The target is a DUF7674 domain-containing protein from Bacteroidota, possibly one domain of a longer chain.

Target sequence: MNQYEVADEIATALPEVKAEVSKIIYLKNPFALIRVVTRHTQKMVEQHNELRIDQCLKLIDRIYAKGDLLVRNAIENIFIFSLDHIVASCNSRDKDRLLAKIPLKLHTAYVNQVYRSGI

The binder is a nanobody, numbered here straight along its chain.

Starting binder sequence: QVQLVESGGGLVQAGGSLRLSCAASGNIPSSEIVGWYRQTPGSQRELVATIVWSSTSSAGNTNYVDSVKGRFTISGDNAKNTVYLQMSSLKPEDTAVYYCNLIRFRSPYNPRGAYWGQGTQVTVSS

The two are predicted to dock like this:
Amino acid sequence: MNQYEVADEIATALPEVKAEVSKIIYLKNPFALIRVVTRHTQKMVEQHNELRIDQCLKLIDRIYAKGDLLVRNAIENIFIFSLDHIVASCNSRDKDRLLAKIPLKLHTAYVNQVYRSGI
Amino acid sequence: QVQLVESGGGLVQAGGSLRLSCAASGNIPSSEIVGWYRQTPGSQRELVATIVWSSTSSAGNTNYVDSVKGRFTISGDNAKNTVYLQMSSLKPEDTAVYYCNLIRFRSPYNPRGAYWGQGTQVTVSS
């Protein structure tokens, strides 16, 4: 899955960000595409939108599973790197449900990133 | 800060059962994820199951990889600071070193961290 296929996946799953995705696709920058999803996921957590949180996480999981090296690097360096901030936006009651929604491949990516960094 | 110790591994025949334990030596606040991983020689560690740690003694939210669904059960006991992996219907393919892992997300009270146990060997013979 290249960056153009990623843009289509994002626009299909999250129609509300389609216009933003369309503006940035010609930049040929998968990091910019993943930032759009990352910011939207953050917003859905802040709004307590459980359905949309799940949809955002499943979208990133599909893109991570099928993405080329550049797309996978974008997810690791943008989305996975931002997970602490996303989790911190959640109150304590909702945190368990958010953590339970994290797909296993993304959980493993986070564990690997934390383990390699030491802190 | 947190030390994890796995136990309960051993030699078991195919079709048999084992219960692994992961005892934590530190305080584990709620809303952290404990996972079981396994590793065979020459391979990367593979995730098996996760549980969201709960401040109660009740079962937390759990997730499993497809290869172990219906055979393995992850559970927690807050009173003992311990996470279990009940393994049933064991197959030779389940032979591995099993590691427990705790992921702590950054909070005002705790730094971000990933903590691993030493591992426990599980060997499933035919």
């Amino acid at each position: 899955m290249n960056q153009y296929e990623v843009a289509d996946e994002i626009a299909t799953a999250l129609p509300e960000v389609k216009a933003e995705v369309s503006k940035i696709i010609y930049l040929k920058n998968p990091f910019a595409l993943i930032r759009v999803v990352t910011r939207h996921t953050q917003k859905m957590v802040e709004q307590h939108n459980e359905l949309r949180i799940d949809q955002c996480l499943k979208l990133i999981d599909r893109i991570y599973a099928k993405g080329d090296l550049l797309v996978r690097n974008a997810i690791e360096n943008i989305f996975i790197f931002s997970l602490d901030h996303i989790v911190a936006s959640c109150n304590s009651r909702d945190k368990d449900r958010l953590l339970a929604k994290i797909p296993l491949k993304l959980h493993t990516a986070y564990v690997n990133q934390v383990y390699r960094s030491g802190i | 800060q947190v030390q994890l110790v796995e136990s309960g591994g051993g030699l078991v025949q195919a079709g048999g059962s084992l219960r692994l334990s992961c005892a934590a030596s530190g305080n584990i606040p709620s809303s952290e994820i404990v996972g079981w991983y396994r590793q065979t020689p020459g391979s990367q560690r593979e995730l098996v199951a996760t549980i969201v740690w709960s401040s109660t003694s009740s079962a937390g939210n759990t997730n499993y990889v497809d290869s172990v669904k219906g055979r393995f059960t992850i559970s927690g006991d807050n009173a003992k600071n311990t996470v279990y992996l009940q393994m049933s219907s064991l197959k030779p393919e389940d032979t591995a070193v099993y590691y427990c892992n705790l992921i702590r997300f950054r909070s005002p009270y705790n730094p971000r961290g990933a903590y691993w146990g030493q591992g426990t060997q599980v060997t499933v013979s035919s």

The structures and outcomes below are computed, not measured: plausible predictions from a structural model that still await testing.

The nanobody sits on a mostly helical face of the target. In its first loop, S31 packs on the target's K95 and hydrogen-bonds to D96, while I33 rests on L99 and H107. In the second loop, V52 covers D96, L99 and A100. The long third loop does much of the remaining work: I103 and F105 lie over a largely nonpolar strip that includes Y110 and V111, R112 forms a salt bridge with D84, and A114 touches V114 and Y115. Framework residues L47, N61, N63 and W116 fill in the edges. This is the first baseline; each design below is compared with the best one so far.

## Position 33, I to V

What happens if a nonpolar side chain in the first loop gets slightly smaller? The mutation is I to V at position 33, where the isoleucine packs on the target's L99 and H107.

The design ranks higher than the baseline and replaces it. V33 touches the same two target residues, so the contacts alone don't explain the gain. A slightly smaller nonpolar side chain evidently still suits this spot in the model.

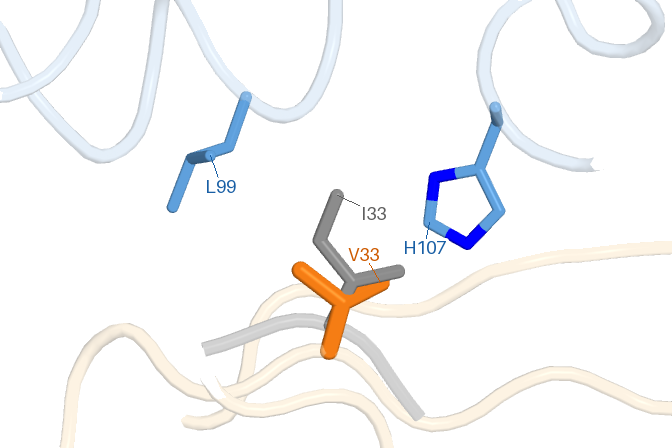
I to V at position 33, with the old side chain gray, the new one orange, and the target's L99 and H107 blue. In every panel, a dashed line is a polar contact in that particular model; the description keeps to bonds found in a majority of the models.

## Positions 33 and 52, V to A and V to T

Can two neighboring valines be trimmed or made more polar? This design combines V to A at position 33 with V to T at position 52. V33 packs on the target's L99 and H107; V52 packs on D96, L99 and A100.

Predicted binding is far weaker, and the baseline stays. The model no longer places the binder with confidence, so there are no new contacts to trust. Alanine is smaller and threonine more polar than valine, so lost nonpolar contact is a likely cause, though the pair can't say which mutation matters more.

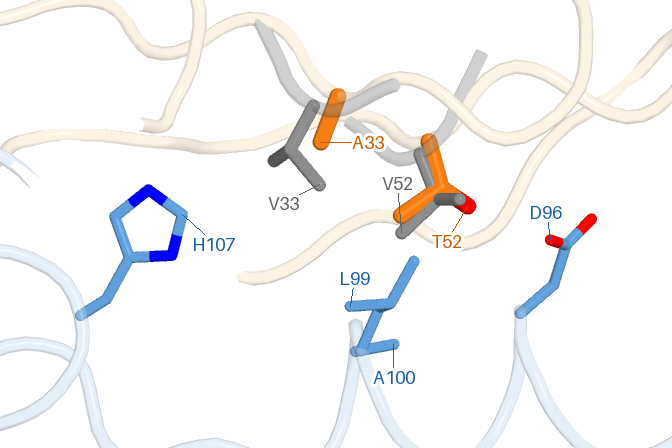
V to A at position 33 and V to T at position 52, laid onto the earlier pose, near the target's D96, L99, A100 and H107.

## Positions 33 and 112, V to I and R to T

Does the third loop need its arginine? Here V to I at position 33 restores the starting residue, and R to T at position 112 replaces a side chain that, in the baseline, forms a salt bridge with the target's D84, packs on V114 and hydrogen-bonds to S117.

By the model, this design is far less likely to bind, and it is set aside. Its placement is too uncertain to read contacts from. Since isoleucine was acceptable at 33 in the starting design, the loss of the positive charge at 112 is the likelier culprit, but the two changes were not separated.

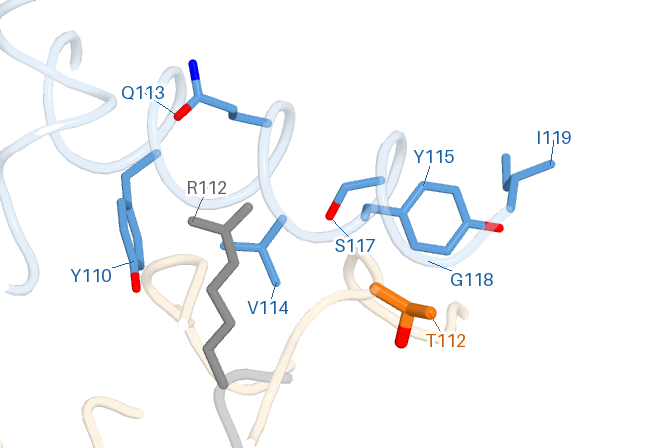
V to I at position 33 and R to T at position 112, laid onto the earlier pose, with target residues around V114, Y115 and S117.

## Positions 30 and 108, S to D and P to G

Can residues that don't touch the target still matter? The mutations are S to D at position 30, in the first loop, and P to G at position 108, in the third. Neither old residue has a steady contact with the target.

Predicted affinity increases, and both mutations join the baseline. D30 and G108 make no steady contact either, so the interface offers no explanation, and the pair leaves the credit undivided.

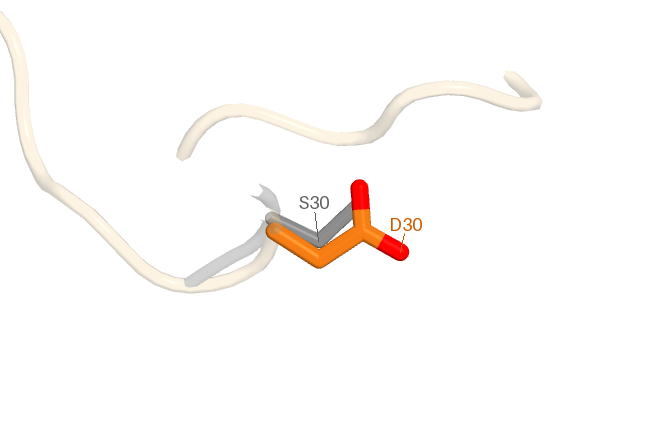
S to D at position 30, with no target residue close enough to be drawn.

## Position 31, S to L

Would a larger, greasier side chain do better at the edge of the first loop? The mutation is S to L at position 31. The serine packs on the target's K95 and hydrogen-bonds to D96.

The answer is a steep drop in rank; the baseline keeps its serine. L31 packs on both K95 and D96, and F105 of the binder gains contact with the target's L83, yet the hydrogen bond is gone. Leucine's side chain can't form one, which probably hurts beside a charged residue such as D96.

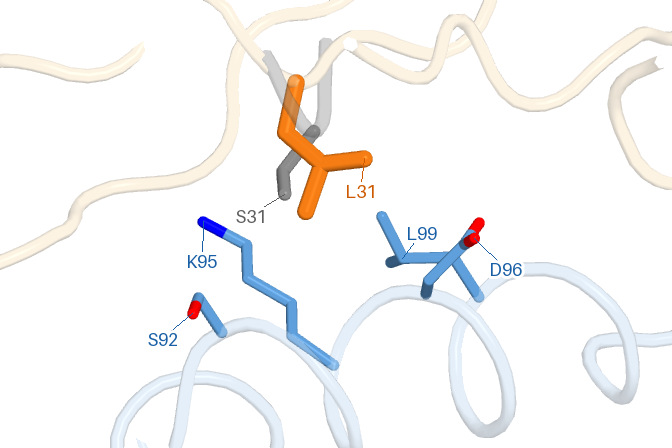
S to L at position 31, near the target's S92, K95, D96 and L99.

## Positions 32 and 54, E to D and S to R

What can a positive charge in the second loop do? This design joins E to D at position 32 with S to R at position 54. Neither E32 nor S54 has a steady contact with the target.

The design ranks higher, and both mutations are carried forward. R54 now forms a salt bridge with the target's D96, while D32 still touches nothing steadily. The attraction between opposite charges is a reasonable explanation, although the effect of D32 was not tested separately.

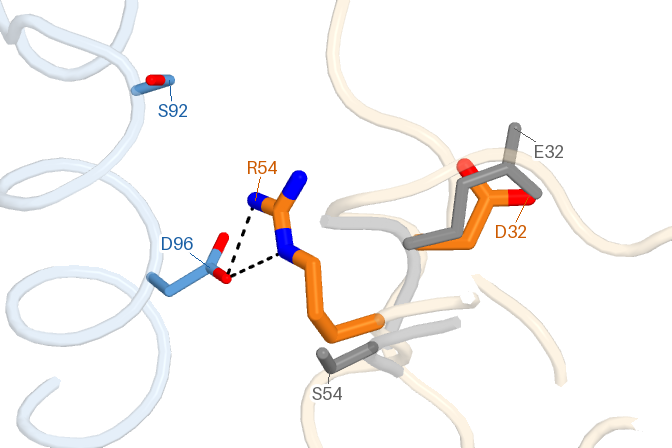
E to D at position 32 and S to R at position 54, near the target's S92 and D96.

## Positions 31 and 54, S to G and R to S

How much rests on the two side chains that reach D96? S to G at position 31 removes one that packs on the target's K95 and hydrogen-bonds to D96. R to S at position 54 removes the salt bridge to that same D96.

Predicted affinity decreases sharply, so the baseline is unchanged. No reliable pose remains to show new contacts. Glycine has no side chain to offer and serine has no charge, so weaker polar pairing with D96 is a likely reason, shared between the two mutations.

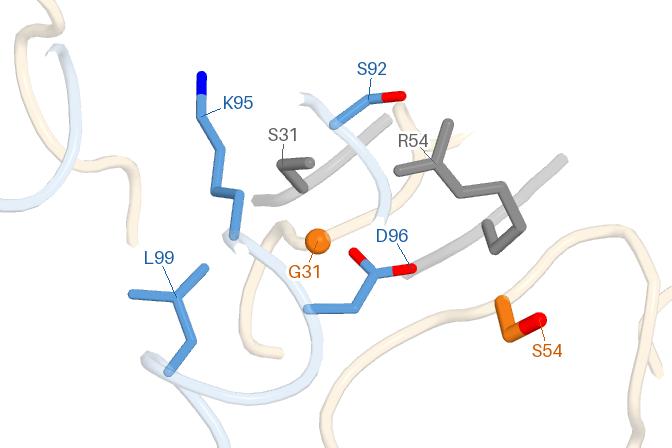
S to G at position 31 and R to S at position 54, near the target's S92, K95, D96 and L99.

## Positions 112 and 113, R to W and G to L

Could bulk replace charge in the third loop? R to W at position 112 gives up the salt bridge with the target's D84, the packing on V114 and the hydrogen bond to S117. G to L at position 113 changes a residue that only grazes V114.

The model rates this design far less likely to bind, and the baseline stands. It can't settle on a dependable placement. Tryptophan is large and aromatic but uncharged, so it can't replace arginine's pairing with D84; how much L113 adds to the damage is unknown.

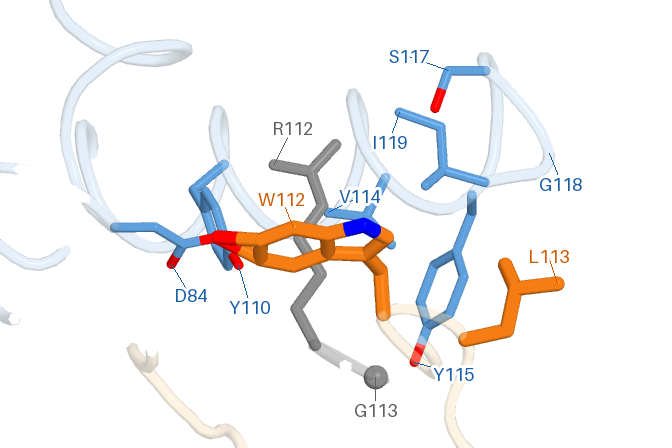
R to W at position 112 and G to L at position 113, near target residues including D84, V114, Y115 and S117.

## Positions 112 and 113, R to W and G to W

Does a second aromatic ring change the picture? R to W at position 112 again removes the arginine that holds D84, V114 and S117 on the target, now with G to W at position 113, where the glycine lies at the margin of V114.

Again the design ranks far lower and is not adopted. Its contacts can't be read with confidence. The missing positive charge remains a likely cause, with the added bulk at 113 as a possible second one.

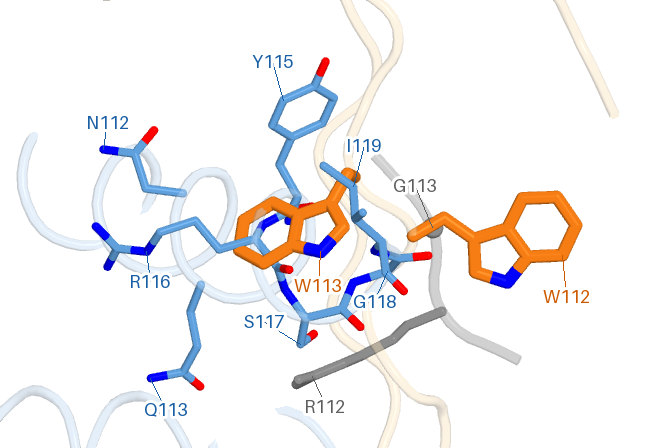
R to W at position 112 and G to W at position 113, laid onto the earlier pose, with target residues including Q113, Y115 and S117.

## Positions 106 and 114, R to M and A to L

Does every arginine in the third loop need its charge? R to M at position 106 changes a residue that packs on the target's D84 and hydrogen-bonds to it through its own backbone. A to L at position 114 enlarges one that packs on V114 and Y115.

Predicted binding is about level with the baseline, which is kept. M106 and L114 hold the same contacts as their predecessors. Elsewhere, small contacts are both gained and lost. The backbone bond at 106 doesn't depend on a charged side chain, which may be why the change is tolerated.

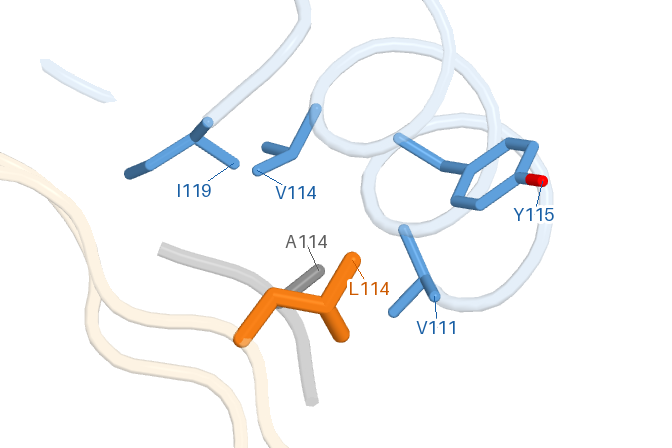
A to L at position 114, near the target's V111, V114, Y115 and I119.

## Positions 112 and 113, R to D and G to T

What if the charge at 112 is reversed? R to D at position 112 puts an acid where the arginine forms a salt bridge with the target's D84, packs on V114 and hydrogen-bonds to S117. G to T at position 113 alters the glycine at the fringe of V114.

Predicted binding is much weaker, and the baseline holds. The pose is too doubtful to give new contacts. Two negative charges repel, so D112 near D84 is a plausible problem, though T113 may contribute.

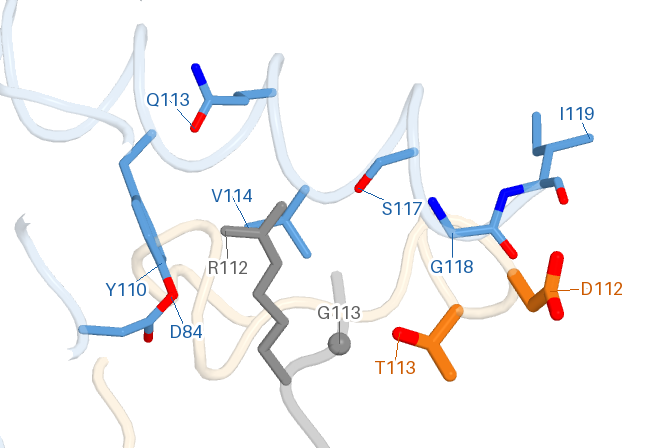
R to D at position 112 and G to T at position 113, laid onto the earlier pose, near target residues including D84, V114 and S117.

## Position 113, G to S

Is the glycine at 113 itself essential? The mutation is G to S at position 113, made alone; the glycine makes only slight contact with the target's V114.

The design ranks about the same, so the baseline is not replaced. S113 still only brushes V114, while the side chain of N63 gains a hydrogen bond to the backbone of the target's I102. A small side chain seems to be accepted here.

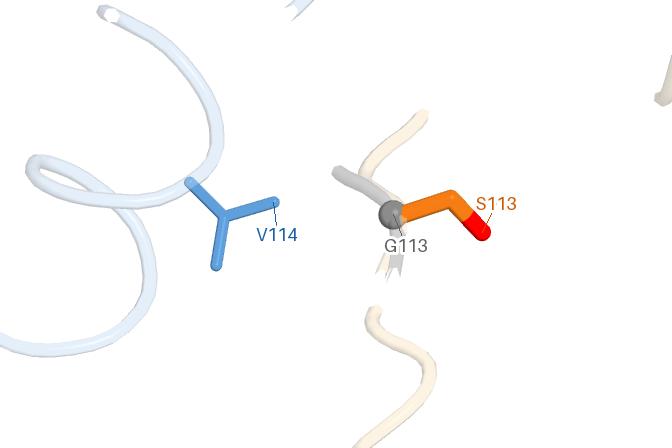
G to S at position 113, near the target's V114.

## Position 52, V to W

Is there room for a large aromatic residue in the second loop? The mutation is V to W at position 52, where the valine packs on the target's D96, L99 and A100.

There is not, by the model: the design ranks far lower, and V52 remains. No trustworthy pose shows where W52 would go. Tryptophan is much larger than valine, so crowding is the likely trouble.

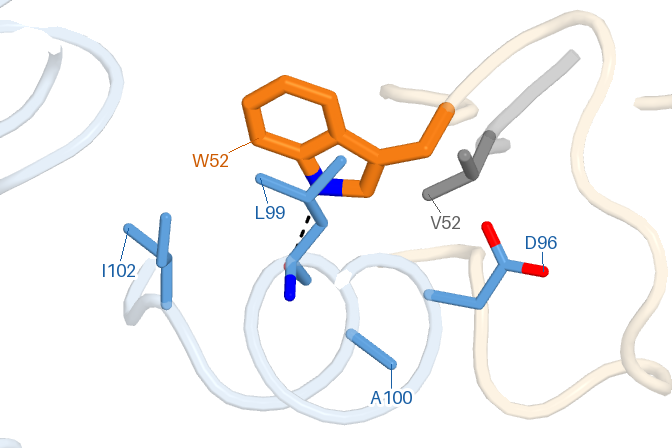
V to W at position 52, near the target's D96, L99, A100 and I102.

## Position 112, R to L

Can a nonpolar side chain alone stand in for the arginine? The mutation is R to L at position 112, with nothing else changed. R112 forms a salt bridge with the target's D84, packs on V114 and hydrogen-bonds to S117.

Predicted affinity falls heavily, and the arginine stays in the baseline. L112 packs only on Y115. Other binder residues pick up some contacts and lose others, but the salt bridge has no replacement. Because leucine is uncharged, this single mutation supports the view that the positive charge matters.

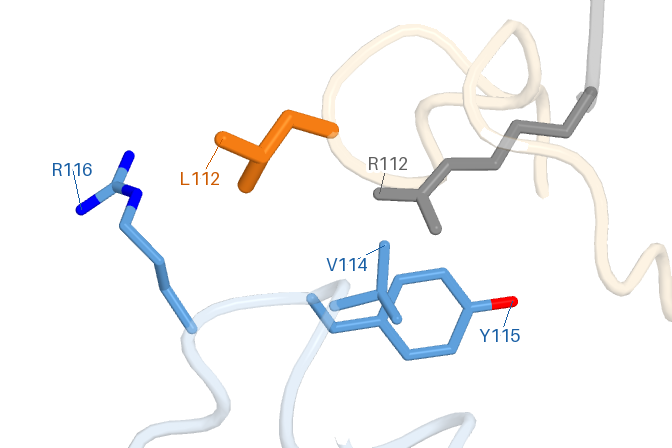
R to L at position 112, with the old binder laid onto the new pose, near the target's V114, Y115 and R116.

## Position 103, I to V

Does the trim that ranked well at 33 also help in the third loop? The mutation is I to V at position 103, where the isoleucine packs on the target's Y110, V111 and V114.

It makes little difference: the design is about as likely to bind as the baseline, which stays. V103 keeps Y110 and V111 but loses V114. Both side chains are nonpolar, which probably explains why so little changes.

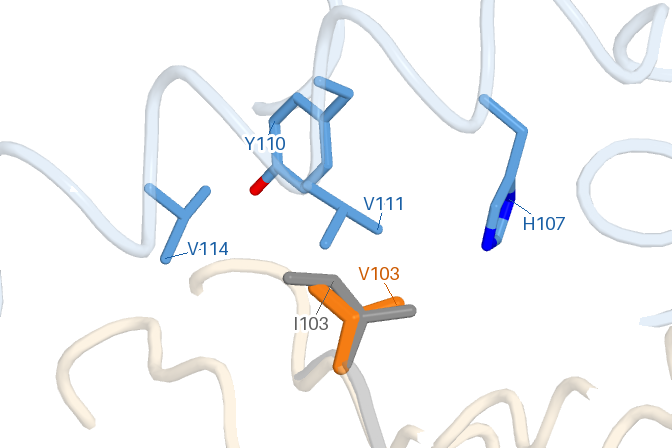
I to V at position 103, near the target's H107, Y110, V111 and V114.

## Position 107, S to R

Does adding many contacts guarantee a better design? The mutation is S to R at position 107, where the serine makes only marginal contact with the target's K95.

The design ranks lower, and the baseline is retained. Yet R107 forms a salt bridge with the target's D84, packs on F81, Y110 and I119, and hydrogen-bonds to Q113 and the backbone of I80. Meanwhile I103 loses V114, and Y37 and T50 lose T108 and H107. The contacts don't explain the result; new ones simply don't ensure stronger predicted binding.

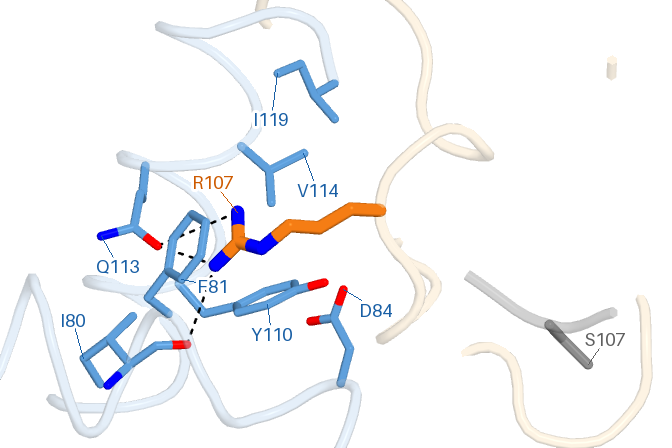
S to R at position 107, with the old binder laid onto the new pose, near target residues including I80, F81, D84, Y110 and Q113.

## The best design

The best design carries V33, D30, G108, D32 and R54, and ranks far higher than the starting nanobody.

Final binder sequence: QVQLVESGGGLVQAGGSLRLSCAASGNIPDSDVVGWYRQTPGSQRELVATIVWRSTSSAGNTNYVDSVKGRFTISGDNAKNTVYLQMSSLKPEDTAVYYCNLIRFRSGYNPRGAYWGQGTQVTVSS

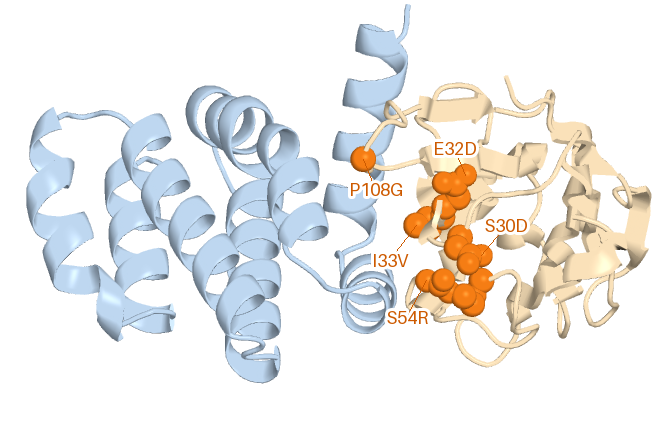
The whole final complex, with the target pale blue, the binder pale orange, and the side chains that differ from the start shown as orange spheres.

## What this target wants from a binder

The predictions favor a binder that matches two acidic points on the target and covers the nonpolar surface between and beside them.

At D84, keep an arginine at binder position 112. Leucine alone is predicted to be far worse, and threonine, tryptophan and aspartate fare just as badly in combined designs. Position 106 is more forgiving: methionine is tolerated there alongside L114, with the backbone bond to D84 intact.

At D96, keep the small, polar serine at position 31; leucine is strongly disfavored, and glycine does badly when R54 is lost too. Arginine at 54 looks useful for its salt bridge, though its gain came together with D32.

Around L99, A100 and H107, the model favors medium-sized nonpolar side chains. Valine ranks above isoleucine at 33. Valine also suits 52, where tryptophan is strongly disfavored; threonine there failed only in company with A33. Over Y110 and V111, position 103 accepts either isoleucine or valine.

Position 113 takes glycine or serine about equally well, while larger residues there remain unproven because they were tried only with R112 replaced. D30 and G108 are worth keeping as a pair, for reasons the interface doesn't show. Finally, avoid arginine at 107: on this target, a longer list of contacts is not by itself a sign of stronger predicted binding.